# Antibody recognition of YoeB

The target is YoeB, a bacterial endoribonuclease and the toxin of a toxin–antitoxin pair. The site spans its N-terminal strand, the following helix and neighboring surface.

Target sequence: MNKLWSDRAWDDYLYWQLQDKKVVKKINELVKDIERNGLSNGIGHPEPLKYRKAWSRRIDHANRLVYNIDNGNLWIISCKGHYED

Starting antibody Fv: VH: QVQLVQSGAEVKETGESLNISCKVSGNISTHSSISWVRQMPGNGLEWMGRIYLDDSITNYRPSFQGHVTISADKSTSTAYLQWRSLKASDTAMYYCARRVIIVLSDDGIDEFERIWGQGTMVTVSS VL: EIVMTQSPLTLPVTPGAPASISCRSSQSLFLPLGINNLDWYLQKPGQSPQLLIYLGSNRASGVPDRFSGSGSGTDFTLKISRVEAEDVGVYYCMQSFLYVDFGQGTRLEIK

Backbone model:
Amino acid sequence: MNKLWSDRAWDDYLYWQLQDKKVVKKINELVKDIERNGLSNGIGHPEPLKYRKAWSRRIDHANRLVYNIDNGNLWIISCKGHYED
Amino acid sequence: QVQLVQSGAEVKETGESLNISCKVSGNISTHSSISWVRQMPGNGLEWMGRIYLDDSITNYRPSFQGHVTISADKSTSTAYLQWRSLKASDTAMYYCARRVIIVLSDDGIDEFERIWGQGTMVTVSS
Amino acid sequence: EIVMTQSPLTLPVTPGAPASISCRSSQSLFLPLGINNLDWYLQKPGQSPQLLIYLGSNRASGVPDRFSGSGSGTDFTLKISRVEAEDVGVYYCMQSFLYVDFGQGTRLEIK
């Protein structure tokens, strides 16, 4: 499945490359798990977002991976900060 | 094919306001950002700032913050660069640019591309 | 801000000869997995900039294989194995950690 990073997600990923390599490793782990287990099942407590056609998984206390699958492509929408309804 | 189409050339006087636009055409996601880049006559490229189209958050180079405003209209996929009061030193070519990323591997980014508008020449006379 | 320094600033080249452009950053651009956050652009006369090389060494779609990028950390090189007339223009290196910084440009000329 193709993985597409939004510009926000790419900039978030670059931020973590400079700031905390453990966060990068967690993001990579979550992305691989989404590819294996799909949108709604797997590690990181997958949850649908209330007002957005997207899902979240937990990176850590403060950070979420926001993603969606659209036409067989995995979109990585953001990976820094916390989206709430 | 994604294209960035900018508004036409402007001839202005110091103190006037200006709003130039960058429309993203084609079949495109709101998951992108639009950057603005200035090129003063005979000079290199200067990144001014960006706006993320999905949440309208902006990120400015500090030297441009407060001098210009970057905004967007998601319904028309259009970004704007705005001045309240032009200076003669604002005479330049202004480009908008968008990053397009295609990732085909499990371990990282395989391909990305940045697409540029045709440029908008702004001339400011005293 | 990361200062990006290019050399030479003007590069006259005989058609068919190789060309080499250097870019140095004031901070390391190294990323894990052996990639570097360094891109190369060409601005042909009268045109918008176009991407040539991304993330240190990857050619953008449609870019001829005579263009190659190399280097790591703070020192990077763009090479053109055989310069053609259509390669005339200004070459920029660029980094995009937090802000975006361009080198001052290298003007490639046919002599």

Numbering runs sequentially along each chain. Every structure and outcome here reflects a computational prediction, not a laboratory measurement. Each round mutates the parent, the best design so far.

## Round 1: heavy-chain S33N, R50I, Y52F and I101Y

This variant is predicted to bind far worse. In the parent, heavy-chain S33 hydrogen-bonds to target D7, R50 and Y52 engage target D11, and I101 packs against target W10. The variant cannot be placed reliably, so lost polar pairing is only a plausible cause.

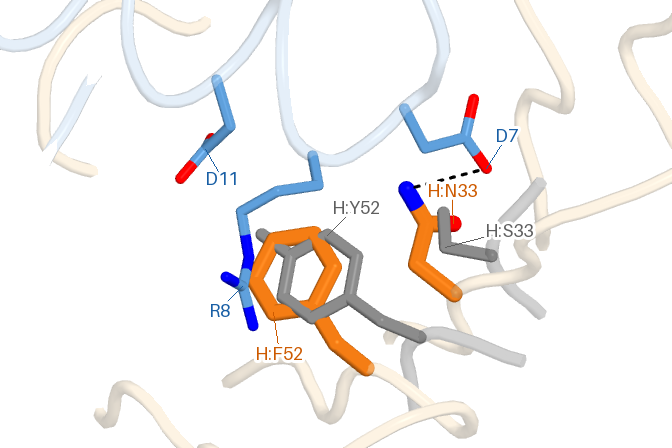
Heavy-chain Y52F and S33N beside target D7, R8 and D11, with old side chains gray, new ones orange and target residues blue. These views use one predicted model apiece and draw its polar contacts as dashes; only those that persist from model to model count as bonds in the text.

## Round 2: heavy-chain L104I and light-chain F97I

Against the parent, predicted binding is a tie. Heavy-chain 104 trades target N2 for K3, W5 and W10, including a backbone hydrogen bond to K3, while light-chain 97 keeps target L18. The added contacts bring no clear benefit, and the parent stays.

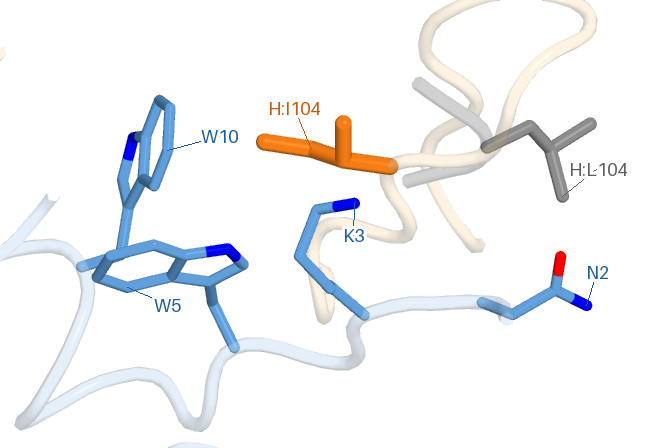
Heavy-chain L104I with target N2, K3, W5 and W10.

## Round 3: heavy-chain R99V and L104I

This pair seems unfavorable to predicted binding. Heavy-chain I104 again bonds to target K3, but valine at 99 forfeits arginine's salt bridges to target D7 and D11. Leaving those acids without this partner is the likely cost.

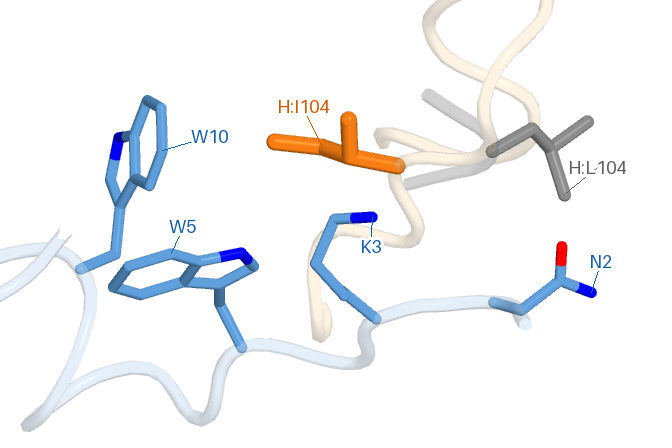
Heavy-chain L104I near target N2, K3, W5 and W10.

## Round 4: heavy-chain H31V and D54E

The variant is expected to bind worse. Heavy-chain H31 lies against target S6, W75 and I77 and makes a backbone hydrogen bond with D7; valine keeps only S6. Heavy-chain 54 loses merely marginal contacts, making the missing ring the likelier cause.

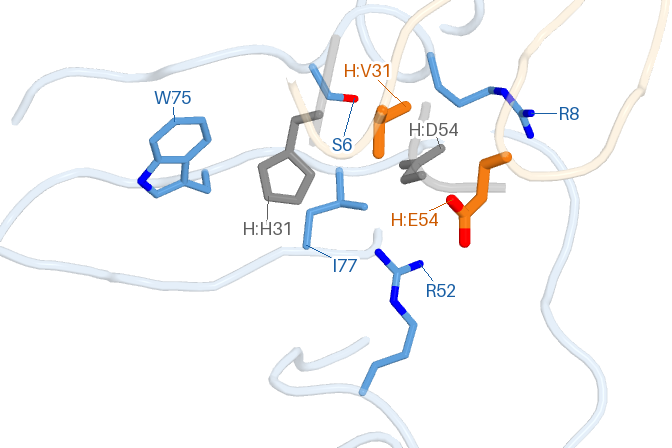
Heavy-chain H31V and D54E with target S6, R8, R52, W75 and I77.

## Round 5: heavy-chain H31F and R50K

Neither variant nor parent has the predicted advantage. Phenylalanine reproduces histidine's contacts, and lysine preserves the salt bridge to target D11. Keeping a ring and a positive charge apparently suffices here, but neither mutation is adopted.

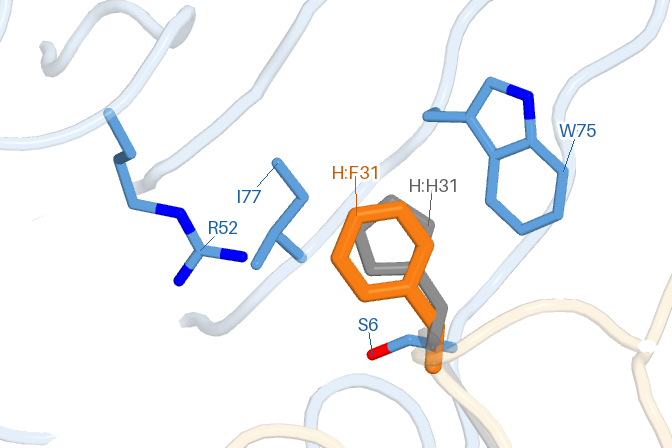
Heavy-chain H31F with target S6, R52, W75 and I77.

## Round 6: heavy-chain V103I and light-chain L31G

These mutations appear favorable to predicted binding. Heavy-chain 103 moves from target K3 and W5 to L4, and its neighbor L104 takes over the backbone bond to K3. Glycine surrenders light-chain 31's packing on target L14 and Q17, but light-chain P32 gains Y13 and L14, and L33 gains Y13. Removing a side chain may let this loop settle against the helix. Both mutations enter the parent.

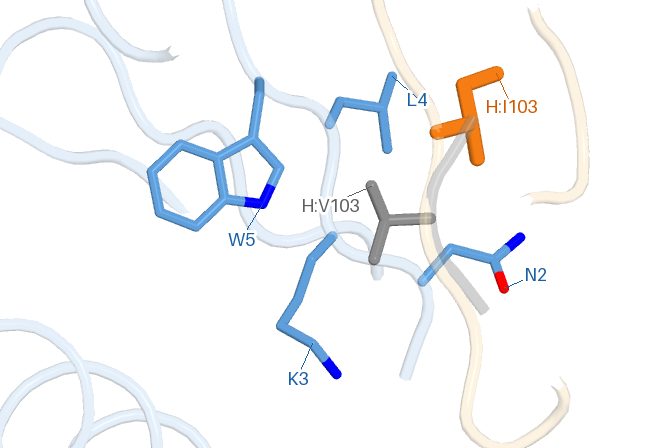
Heavy-chain V103I with target N2, K3, L4 and W5.

## Round 7: heavy-chain L104I and light-chain F97I

The variant is now predicted to bind better. Heavy-chain 104 keeps its backbone bond to target K3 while shifting its packing from W5 to K3. Light-chain 97 retains target L14 and L18 but releases Q17. These contacts hardly explain the gain, though the earlier tie suggests it depends on the round 6 mutations. Both are kept.

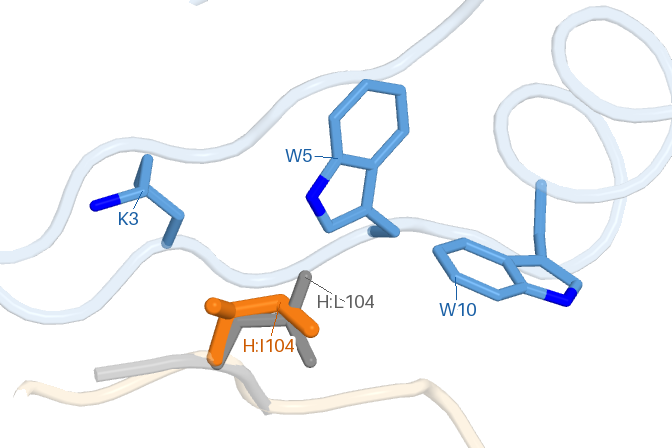
Heavy-chain L104I with target K3, W5 and W10.

## Round 8: heavy-chain R99V and light-chain N37S

The parent holds a large predicted advantage. Heavy-chain 99 loses its hold on target D7 and D11, and the shorter serine only grazes target L14, where asparagine packed. A new salt bridge from heavy-chain D54 to target R8 evidently cannot compensate.

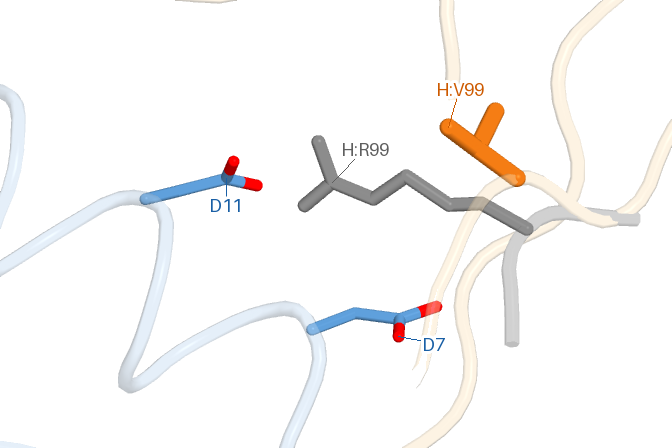
Heavy-chain R99V with target D7 and D11.

## Round 9: heavy-chain H31G and V100P, light-chain G31L and P32L

This combination appears highly unfavorable to modelled binding. The light-chain leucines reach target W10, L14, K21 and K25, but position 32 leaves Y13. Heavy-chain G31 abandons target S6, W75 and I77, P100 stays peripheral, and R99 loses its bonds to target D7. New contacts seem a poor exchange for these anchors.

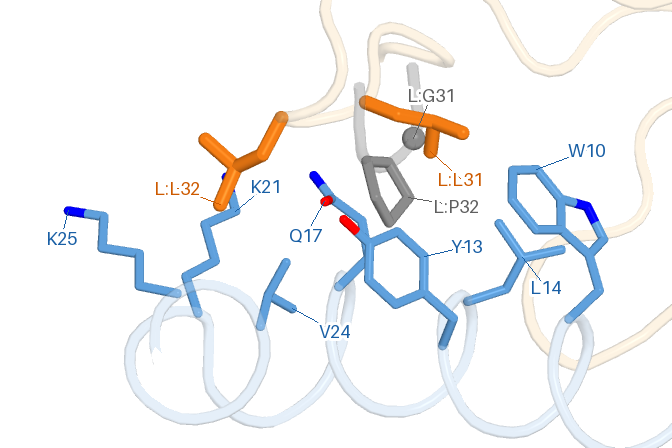
Light-chain P32L and G31L with target W10, Y13, L14, Q17, K21, V24 and K25.

## Round 10: heavy-chain R99V and S105G

The variant is computed to bind worse. Valine packs against target D7 but offers neither charge nor a side-chain hydrogen-bond donor. Heavy-chain 105 remains marginal, again implicating the lost arginine.

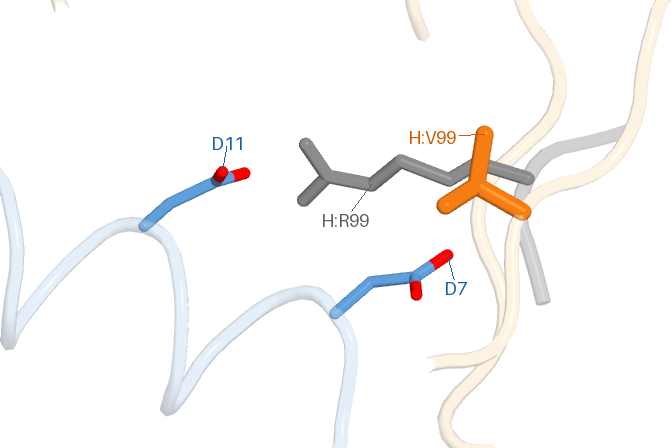
Heavy-chain R99V beside target D7 and D11.

## Round 11: heavy-chain V100P and S105G, light-chain F30L and S96T

The predicted advantage goes to the variant. Light-chain L30 gains a backbone hydrogen bond to target Q17, while the other mutated positions merely brush target D7, N2 and L14. Heavy-chain I101 releases target L4, and light-chain P32 releases L14. The new bond or altered loop shape may help, but no mutation is isolated. All four carry forward.

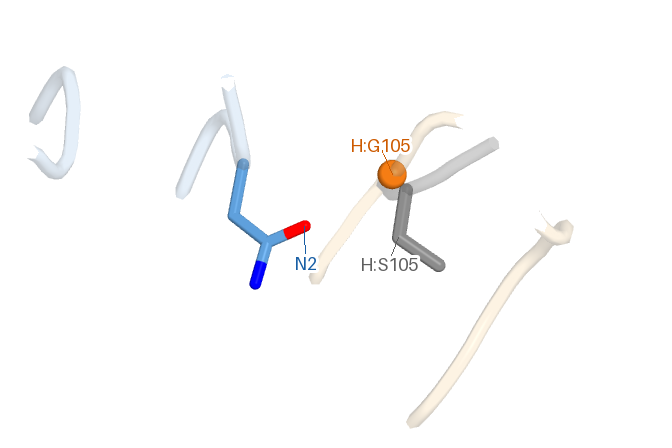
Heavy-chain S105G with target N2.

## Round 12: heavy-chain Y52Q and D106V, light-chain G31S and P32L

This set seems detrimental to predicted binding. Glutamine preserves the hydrogen bond to target D11 but lacks tyrosine's packing on D7, R8 and D11. Light-chain 32 exchanges target Y13 for K21, and the other mutated positions remain peripheral. Heavy-chain H31 also loses target S6, D7 and W75, suggesting a wider disturbance.

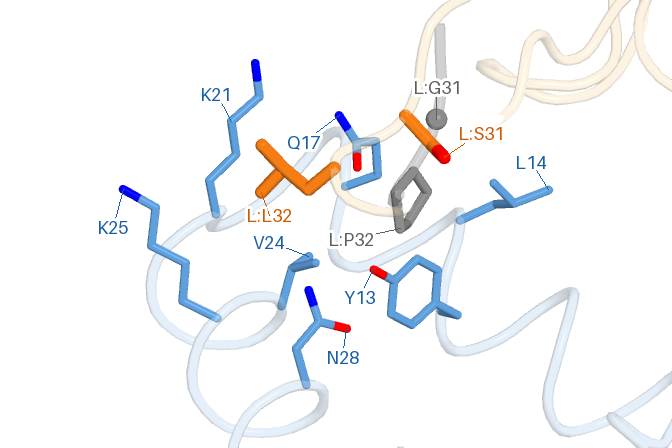
Light-chain P32L and G31S with target Y13, L14, Q17, K21, V24, K25 and N28.

## Round 13: heavy-chain I103V and light-chain I35T

The variant is predicted to bind less well. Valine retains target N2 and L4, but the smaller, polar threonine loses target W10, as does heavy-chain I104. Although light-chain L33 picks up W10, poorer coverage of this tryptophan may be responsible.

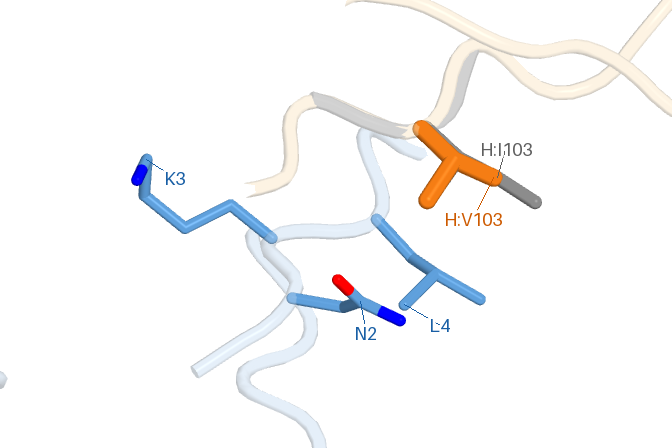
Heavy-chain I103V with target N2, K3 and L4.

## Round 14: heavy-chain H31Y and light-chain P32L

Predicted binding strongly favors the parent. Tyrosine preserves histidine's contacts. Light-chain 32 gains a backbone bond to target Q17 but leaves Y13, and light-chain I97 loses target L14 and L18. A displaced light chain could explain the decline, though the tyrosine cannot be cleared.

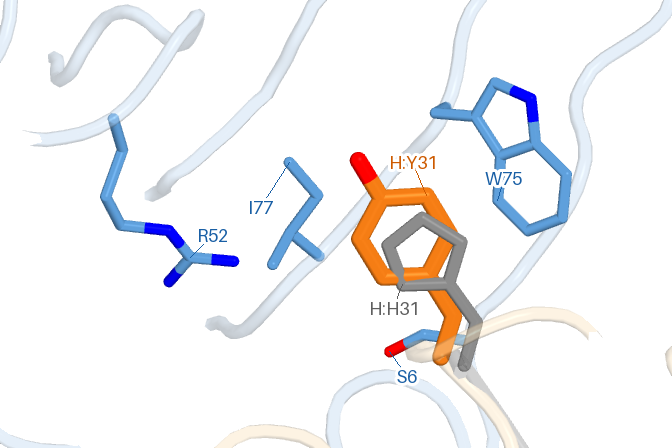
Heavy-chain H31Y with target S6, R52, W75 and I77.

## Round 15: light-chain G31L and P32L

These leucines appear to weaken predicted binding. Position 31 now packs against target Q17, while 32 again swaps target Y13 for K21, and heavy-chain I57 loses target R8. Glycine and proline may support a loop shape that leucines cannot.

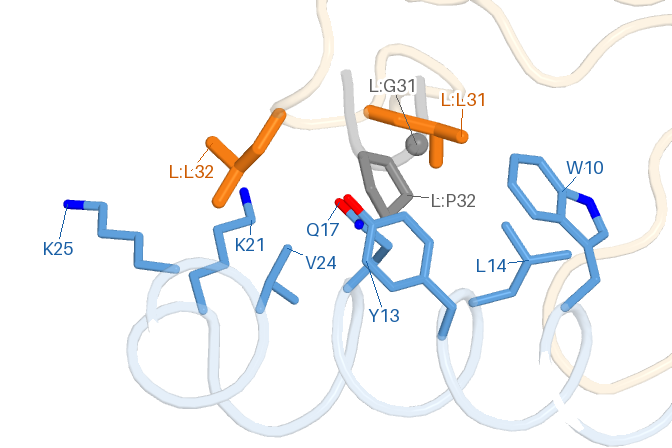
Light-chain P32L and G31L near target W10, Y13, L14, Q17, K21, V24 and K25.

## Round 16: heavy-chain S29P, Y52A and D106L, light-chain L55R

The variant is expected to bind much worse. None of the new residues holds a stable contact, and packing on target R8, W10 and I77 erodes elsewhere. Only heavy-chain Y52 had substantial contacts beforehand, so removing its ring and hydroxyl is the leading explanation.

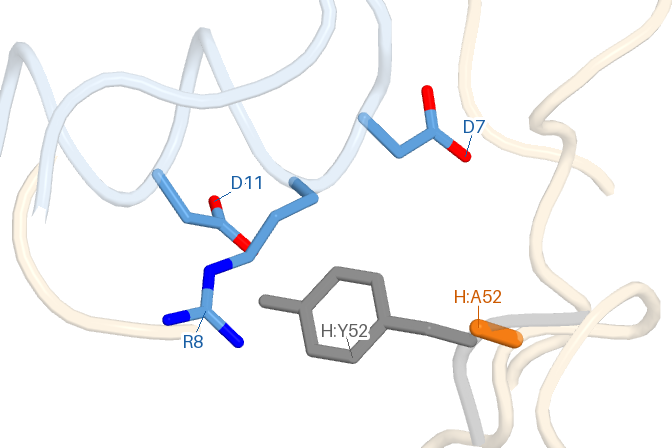
Heavy-chain Y52A with target D7, R8 and D11.

## Round 17: heavy-chain S32R and light-chain G31L

The parent wins by a wide predicted margin. Arginine adds a salt bridge to target D7, and leucine packs against target L14 and Q17. However, heavy-chain H31, Y52 and I57 lose target W75, D7 and R8, respectively. The added bulk may crowd an already well-paired site.

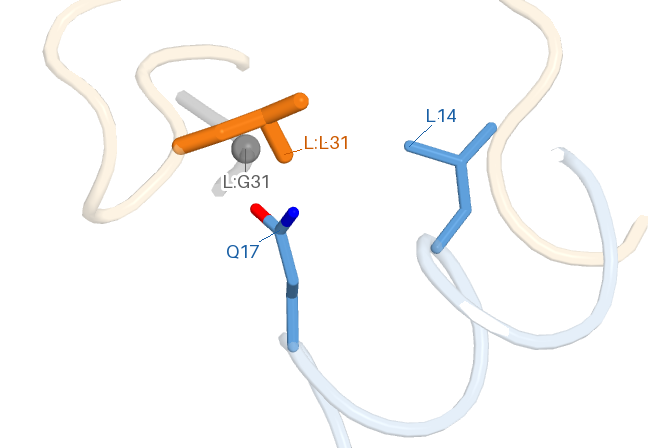
Light-chain G31L with target L14 and Q17.

## The resulting design

The best design comes from round 11 and is predicted to bind far better than the start, with a confidently modelled interface. It carries heavy-chain V100P, V103I, L104I and S105G, and light-chain F30L, L31G, S96T and F97I.

Final sequence: VH: QVQLVQSGAEVKETGESLNISCKVSGNISTHSSISWVRQMPGNGLEWMGRIYLDDSITNYRPSFQGHVTISADKSTSTAYLQWRSLKASDTAMYYCARRPIIIIGDDGIDEFERIWGQGTMVTVSS VL: EIVMTQSPLTLPVTPGAPASISCRSSQSLLGPLGINNLDWYLQKPGQSPQLLIYLGSNRASGVPDRFSGSGSGTDFTLKISRVEAEDVGVYYCMQTILYVDFGQGTRLEIK

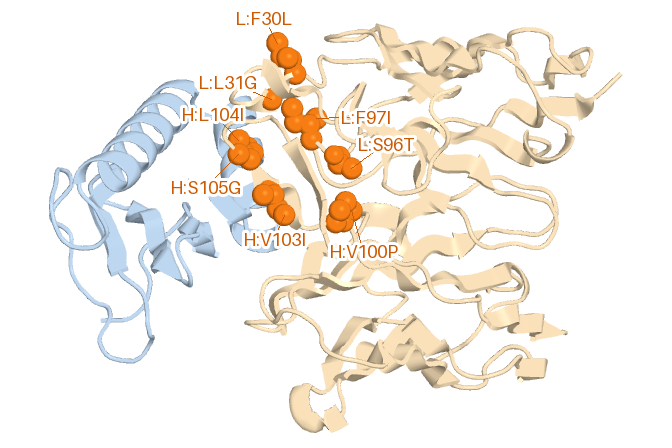
The whole final complex, with the target pale blue, the binder pale orange and side chains that differ from the start as orange spheres.

## What YoeB wants from a binder

The predictions favor a polar center around target D7 and D11: a small hydrogen-bonding residue at heavy-chain 33, a positive charge at 50, tyrosine at 52 and arginine at 99. Heavy-chain D55 pairs with target R8. Heavy-chain 31 prefers a ring against target W75 and I77, with histidine retained and phenylalanine apparently tolerated.

Around this center, they favor aliphatic packing. Heavy-chain isoleucines 102–104 follow the target's N-terminal strand, with backbone bonds to K3 and W5. Heavy-chain I102 and I104 and light-chain I35 cover target W10, while light-chain I97 meets target L14 and L18. Light-chain glycine at 31 and proline at 32 suit the helix around target Y13 and Q17.

The predictions discourage removing heavy-chain R99 or Y52, stripping the ring from heavy-chain 31, crowding target D7 and enlarging light-chain 31 or 32, although each was tested only alongside other mutations. Extra contacts tend not to pay when they displace established ones.